# Fitting a helical minibinder to a hemerythrin-like domain

A protein surface that mixes exposed hydrocarbon with charged groups poses two chemical problems at once. A binder has to cover the nonpolar side chains closely while leaving each nearby charge with a partner or access to water. The target here, a hemerythrin-like domain-containing protein from Chromatiaceae, presented such a surface, mostly on helices. All structures and binding outcomes described here were computed, not measured.

Target sequence: MGTFANLHEQNHRITELSNVFLYLIEDRAMCDTEVACDVFLAYSKAVKEHIELVDRKLCGKLISHPDQAVKNTANRFLSGSSEIKRIFTAYLKQWCSESQRELTIKNHYDEFVTDTRQMFTLVLDRIERETEHLYPLIRRLEGGGQKAA

Starting binder sequence: MSEEKIERLEEFFERFREKIRKFFAAIVRKARKALKNGESTEKFRQLLRVFLYLLEEEIEEFEEFIEEIEE

This is the structural model for those sequences.
Amino acid sequence: MGTFANLHEQNHRITELSNVFLYLIEDRAMCDTEVACDVFLAYSKAVKEHIELVDRKLCGKLISHPDQAVKNTANRFLSGSSEIKRIFTAYLKQWCSESQRELTIKNHYDEFVTDTRQMFTLVLDRIERETEHLYPLIRRLEGGGQKAA
Amino acid sequence: MSEEKIERLEEFFERFREKIRKFFAAIVRKARKALKNGESTEKFRQLLRVFLYLLEEEIEEFEEFIEEIEE
Repeated sequence: MGTFANLHEQNHRITELSNVFLYLIEDRAMCDTEVACDVFLAYSKAVKEHIELVDRKLCGKLISHPDQAVKNTANRFLSGSSEIKRIFTAYLKQWCSESQRELTIKNHYDEFVTDTRQMFTLVLDRIERETEHLYPLIRRLEGGGQKAA
Repeated sequence: MSEEKIERLEEFFERFREKIRKFFAAIVRKARKALKNGESTEKFRQLLRVFLYLLEEEIEEFEEFIEEIEE
């Protein structure tokens, strides 16, 4: 109810921010604007908050579940989260100056766009898997308290 | 209320107004390109929704500032 409505709102927001950022950076001159930086920083914040919420509040509960299939699902998402965090960290170090609140693209626009699309795809694929597999599992376990859906 | 707090309030509204101006400038720039290229309006609508979201976050920061002043 409230938790899943919040997760779906986060996912919608992340998707919109990624689409809008890609739209803005199609114009190279827009990449140097405060607006593009603001959109990217909002995206970064939303992704970080979402991943932390899912890992700590959802996957953390499932790891201790007696059903092995439930634990396997949680482990897959936690492993995926670790990969996304690593890639996101590397991306931020290369393309963002947090102290200057600006993107640091310079003469590497094609590489920047490629890296951006790859990172956004990983995040969107994760959101799709959460929606298709993780959220239904949590709902079944909370809705009935039943160990076998 | 101190003169310093009044000046911080004025600085917030000036920054907020300038951010709004920059958002609308970006909107106009993208709208001109979309019309010239025959682009779908969906990308433009998403841009507007995101800009409104960013403005709402600025307002939330302002509300926190107001609470600090009242303390």

The 71-residue binder faced the site with two helices joined by a loop. Each mutant was built from and compared with the parent, the best design up to that point. Target residues are labelled as such, and all others belong to the binder.

## K30->D

K30, on the first helix, lay against target Y23 and hydrogen-bonded to its backbone. The aspartate mutant was predicted to bind far worse, and no reliable placement on the target emerged. A carboxylate probably suited this spot poorly, with target E26 and D27 nearby.

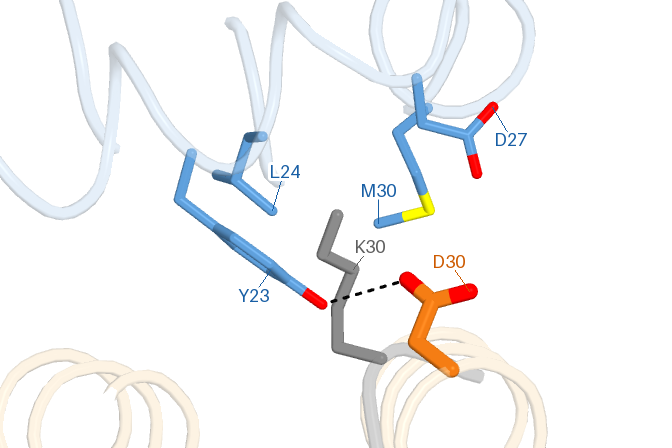
K30->D near target Y23, L24, D27 and M30, with the old side chain gray, the new one orange and target residues blue. The close-ups each come from a single predicted structure, whose polar contacts are dashed; the discussion ignores those that don't recur across predictions.

## V50->T and Y53->Q

On the second helix, V50 nestled among target E16, L17, V20 and V39, while Y53 rested on target R13. The calculation disfavored this pair of swaps. T50 kept only target V20, although Q53 hydrogen-bonded to target R13 and E57 gained a salt bridge there. Putting a hydroxyl into a largely nonpolar patch may have been costly, but neither swap was tested alone.

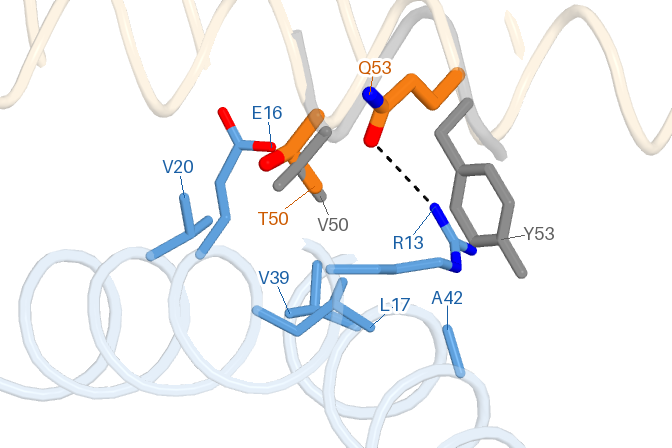
V50->T and Y53->Q with target R13, E16, L17, V20, V39 and A42.

## Y53->R

The ring that leaned on target R13 was next replaced with arginine. Predicted binding was about the same, so the parent stayed. R53 brought positive charge close to target R13, but E57 formed a salt bridge with that residue and Q46 settled against target E16, which may have offset the repulsion.

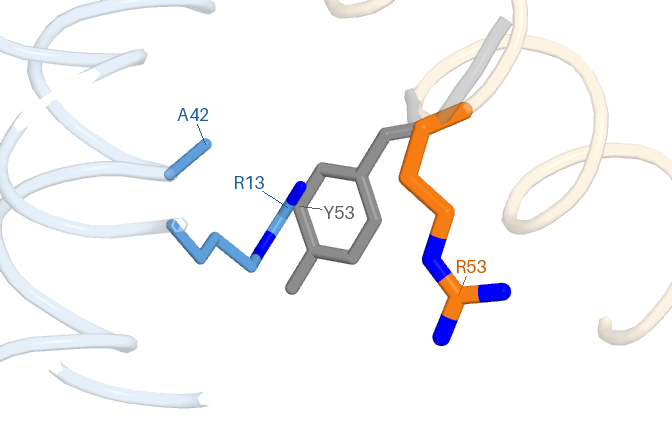
Y53->R beside target R13 and A42.

## K22->Q, R29->A, K30->A and K43->R

K22, R29 and K43 formed salt bridges with target E34, D27 and E26, respectively. R29 also touched target M30, and K30 and K43 both met target Y23. The mutant was predicted to bind worse.

Q22 lay along target T33, E34 and V35, with backbone hydrogen bonds to the latter two. A30 and R43 stayed on target Y23, which A29 only grazed. All of those salt bridges disappeared, as did one from K33 to target D27. Leaving this acidic edge unpaired was a plausible cost, though no single swap could be blamed.

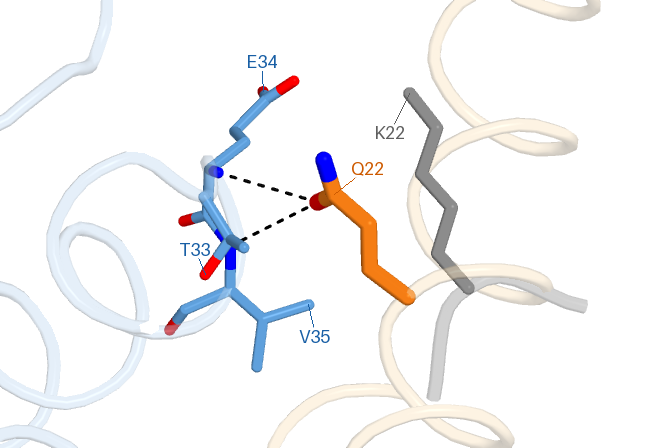
K22->Q alongside target T33, E34 and V35.

## L47->K and Y53->D

L47 lightly brushed target V20, Y23 and L24, and Y53 lay on target R13. The calculation strongly disfavored the mutant and gave it no dependable bound arrangement. Lysine among nonpolar neighbors would probably have had to shed water without gaining a partner, although the aspartate could also have contributed.

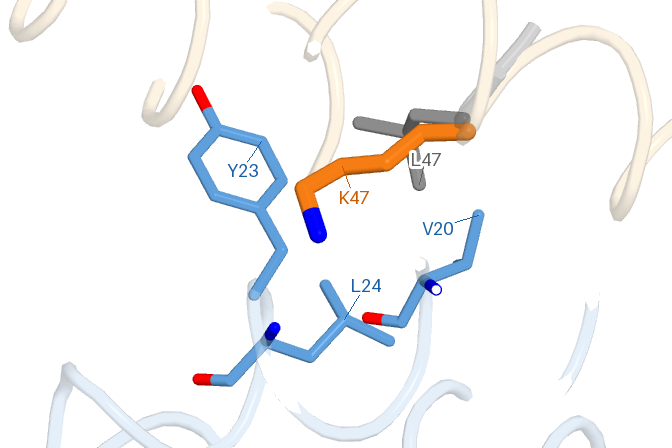
L47->K near target V20, Y23 and L24, with the mutant laid onto the parent's pose.

## E39->K, L47->K, R49->M and Y53->L

E39, in the loop, hydrogen-bonded to target Y23 near the like-charged target E26, and R49 formed a salt bridge with target E16. L47 and Y53 sat as before. Predicted binding was far worse, again without a credible docked structure. L47->K was common to this mutant and the previous one, which strengthened the suspicion against charge there without isolating it.

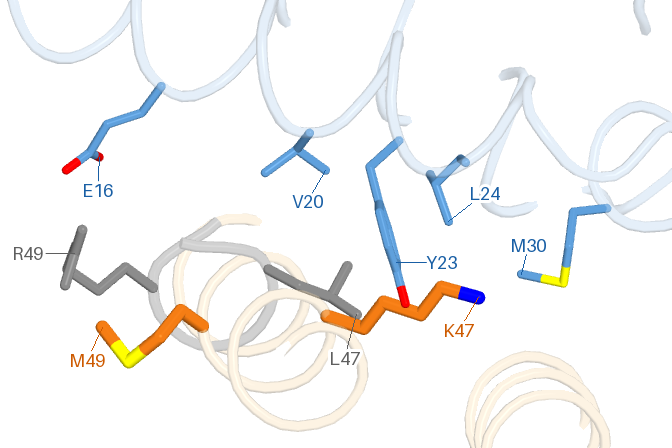
L47->K and R49->M with target E16, V20, Y23, L24 and M30.

## K22->Q and K30->R

These swaps replaced the lysine paired with target E34 and the lysine bonded to the backbone of target Y23. The calculation had no real preference, and the parent was kept. Q22 hydrogen-bonded to target E34, while R30 lay against target Y23 without the backbone bond. Neither lysine seemed indispensable, perhaps because the replacements preserved similar contacts.

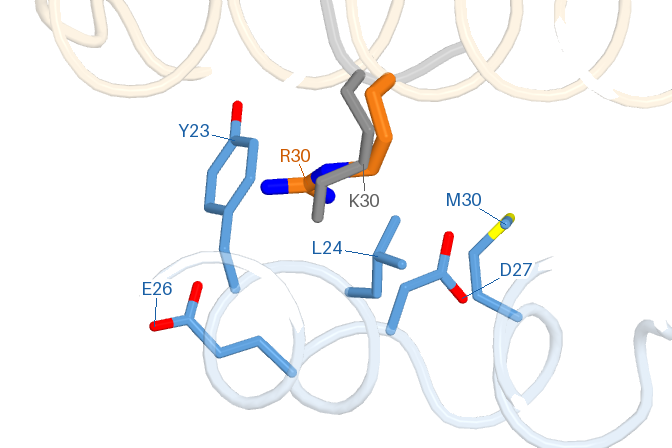
K30->R among target Y23, L24, E26, D27 and M30.

## A26->M

The methyl group of A26 rested on target V35. With methionine there, the binder was predicted to bind worse. M26 reached target L24 and M30 as well as V35, but F51 lost its own contact with target V35. The long side chain may have gained its contacts by disturbing the fit of the second helix.

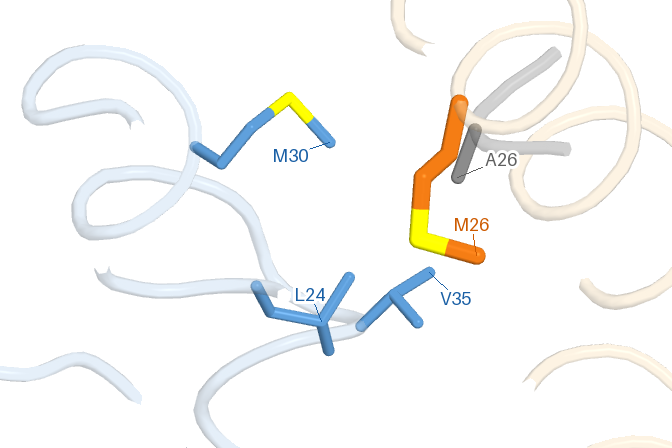
A26->M with target L24, M30 and V35.

## K19->R, K22->V, A34->I and L47->V

K19 and K22 paired with target D38 and E34, respectively. A34 skimmed target Y23, and L47 skimmed target V20, Y23 and L24. This combination was disfavored by the calculation.

R19 kept its bridge but approached the positive target R101. V22 touched target V35, V47 rested on target Y23, and I34 remained marginal. The bridges to target E34 and, from K43, to target E26 were gone, and the new nonpolar contacts perhaps failed to compensate.

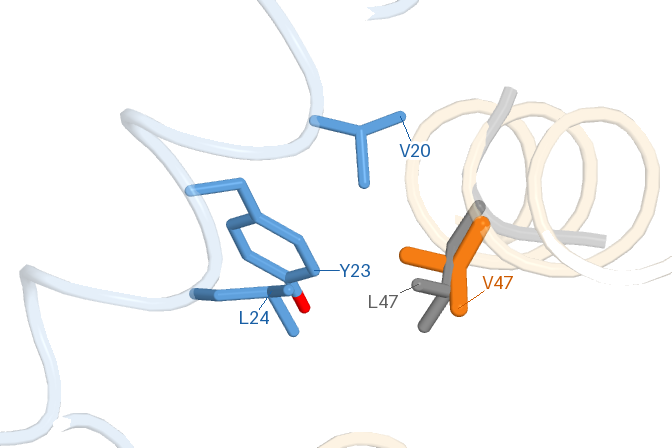
L47->V near target V20, Y23 and L24.

## Q46->S

Q46 made only glancing contact with target E16, N19 and V20. The serine mutant was predicted to bind better and became the parent. S46 sat against target E16. A short polar side chain may have let the second helix settle more comfortably than a flexible glutamine that contributed little.

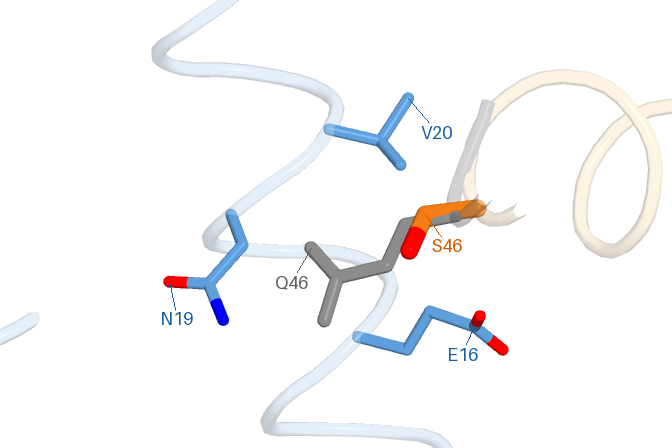
Q46->S beside target E16, N19 and V20.

## K22->R and Y53->L

In the new parent, K22 still paired with target E34 and lay against it, and Y53 covered target R13. Predicted binding worsened. R22 retained the bridge but not the close packing, and L53 touched target R13 and L17. Farther along, E57 lost a salt bridge to target K45. That loss may have mattered, but the two swaps could not be separated.

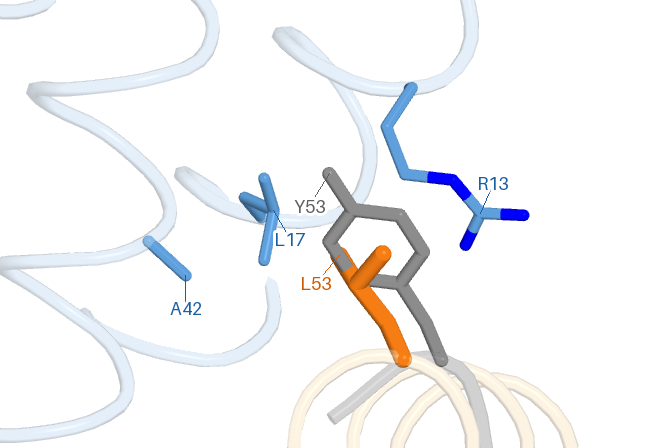
Y53->L with target R13, L17 and A42.

## F23->Y, K30->A, K43->F and E58->R

F23 rested on target V35, K30 and K43 flanked target Y23, and K43 also paired with target E26. E58 had no lasting contact. The calculation favored this mutant, and all four swaps were carried forward.

The binder's Y23 kept target V35 and added a hydrogen bond to target D38. F43 lay against target Y23, while A30 barely reached target Y23 and L24. K33 moved from target D27 to target E26 and Y23, and R58 came near target R101. The added hydrogen bond and aromatic packing were plausible gains, but the credit belonged to the set. K30->A had also appeared in a disfavored mutant, so its own effect remained unclear.

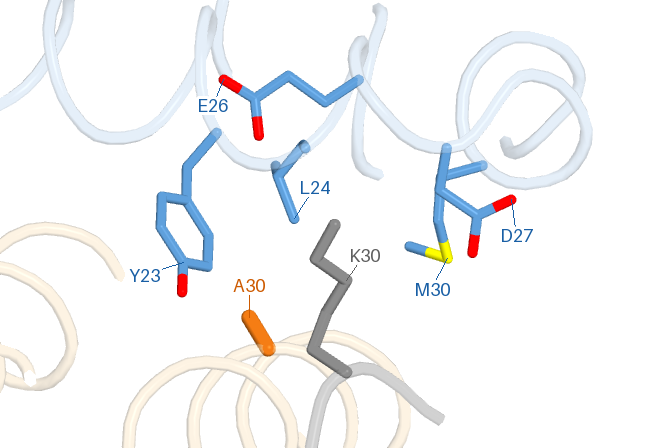
K30->A among target Y23, L24, E26, D27 and M30.

## A34->Y

A34 now sat against target Y23 and shared a backbone hydrogen bond with it. Tyrosine here was predicted to bind worse. Y34 kept that bond but lost the packing, and K33 and N37 both lost hydrogen bonds to target Y23. Although F43 gained contact with target V20, the bulky ring probably disturbed the snug enclosure around the target's tyrosine.

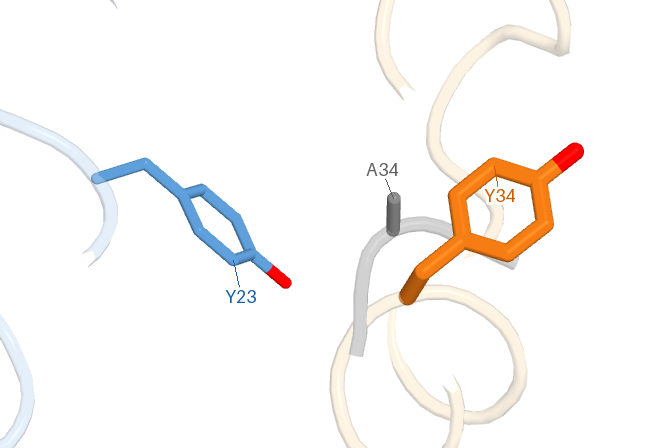
A34->Y next to target Y23.

## E10->K and A26->V

E10 had no persistent contact with the target, while A26 touched target M30 and V35. The pair was favored by the calculation, giving a new parent.

V26 kept both contacts and added target T33, although S46 lost a hydrogen bond to target E16. Compact, branched valine may have filled space that methionine had overfilled in an earlier parent. K10 stayed clear of the target, but an effect through overall charge or helix stability could not be excluded.

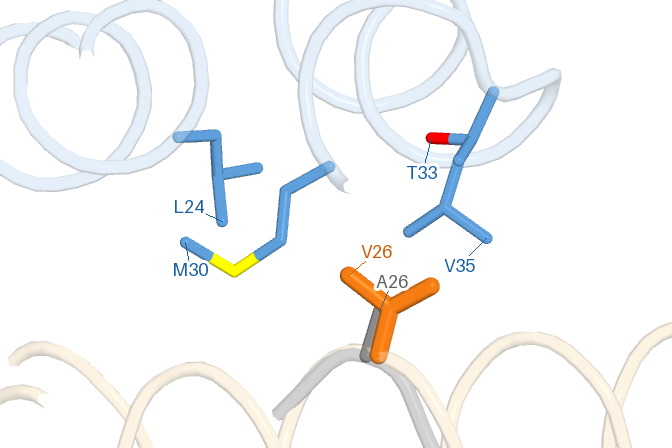
A26->V with target L24, M30, T33 and V35.

## K19->R

K19 now bridged target E34 and D38, close to target R101. Arginine left predicted binding essentially unchanged and was not adopted. R19 kept target D38, gave up target E34 and lay against target R101. Either positive side chain seemed able to serve these acids.

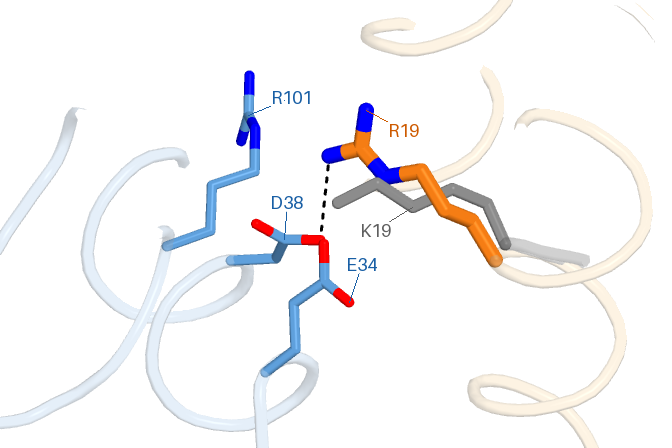
K19->R near target E34, D38 and R101.

## K19->R and L47->I

The same lysine, paired with target E34 and D38, was swapped together with L47, which rested on target V20. The mutant was neither favored nor disfavored, so the parent remained. R19 bridged both acids this time, and R15 also reached target E34. I47 only brushed target V20, and V50 lost target E16. Small gains and losses may have cancelled.

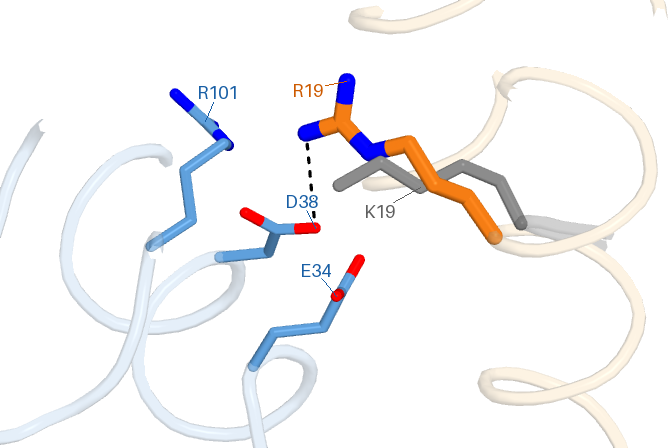
K19->R with target E34, D38 and R101, in the mutant also carrying L47->I.

## R29->S, F43->Y, L47->I and E57->Q

R29 paired with target D27 and touched target M30, and E57 paired with target K45. F43 and L47 rested on target Y23 and V20, respectively. The mutant was predicted to bind worse.

Y43 held on to target Y23, but S29, I47 and Q57 scarcely reached target M30, V20 and K45. Both salt bridges vanished, along with one from E56 to target R13 and a hydrogen bond from Y53 to target E16. Since L47->I had been tolerated in the previous mutant, the lost charge pairs were the likelier cause.

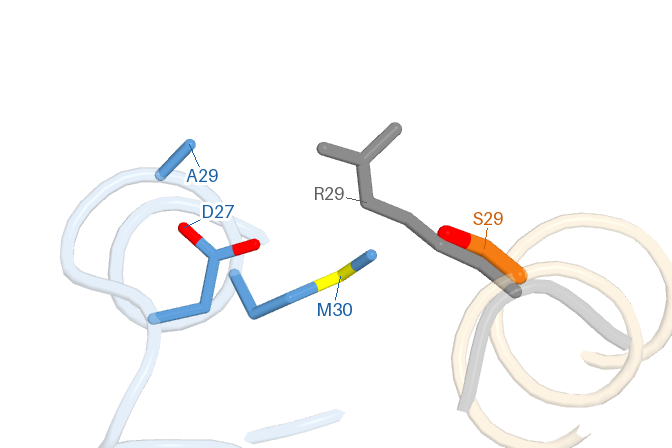
R29->S near target D27, A29 and M30.

## The final design

The best design carried E10->K, F23->Y, A26->V, K30->A, K43->F, Q46->S and E58->R. It was predicted to bind far better than the starting binder, with a confidently modelled interface.

Final binder sequence: MSEEKIERLKEFFERFREKIRKYFAVIVRAARKALKNGESTEFFRSLLRVFLYLLEERIEEFEEFIEEIEE

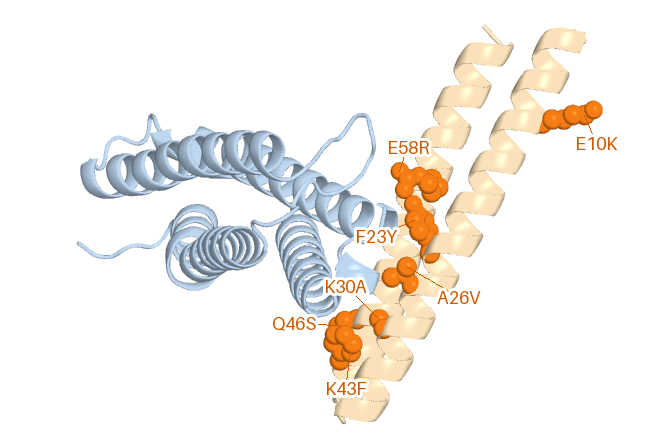
The final complex, with the target pale blue, the binder pale orange and side chains that differ from the start shown as orange spheres.

## What this target wants from a binder

The predictions favored a nonpolar center with side chains sized to fit. V26 met target M30, T33 and V35, while L47, V50 and L54 together covered target L17, V20 and V39. Target Y23 was enclosed by F43, K33 and a small A34, with hydrogen bonds from N37 and E39. The binder's own tyrosines combined packing with hydrogen bonding, Y23 to target D38 and Y53 to target E16, although arginine had been tolerated at 53. Position 46 did better with serine than with glutamine.

Around that center, the favored design matched charges. K19, K22, R29, R49 and R58 faced target E34, D38, D27 and E16, while E56 paired with target R13, and E57 and E60 with target K45. Individual pairs could be traded, but mutants that lost several tended to be disfavored.

The predictions argued most directly against aspartate at 30, methionine at 26 and tyrosine at 34. Lysine at 47, threonine at 50 and the loss of R29 also looked worth avoiding, though each was seen only alongside other swaps.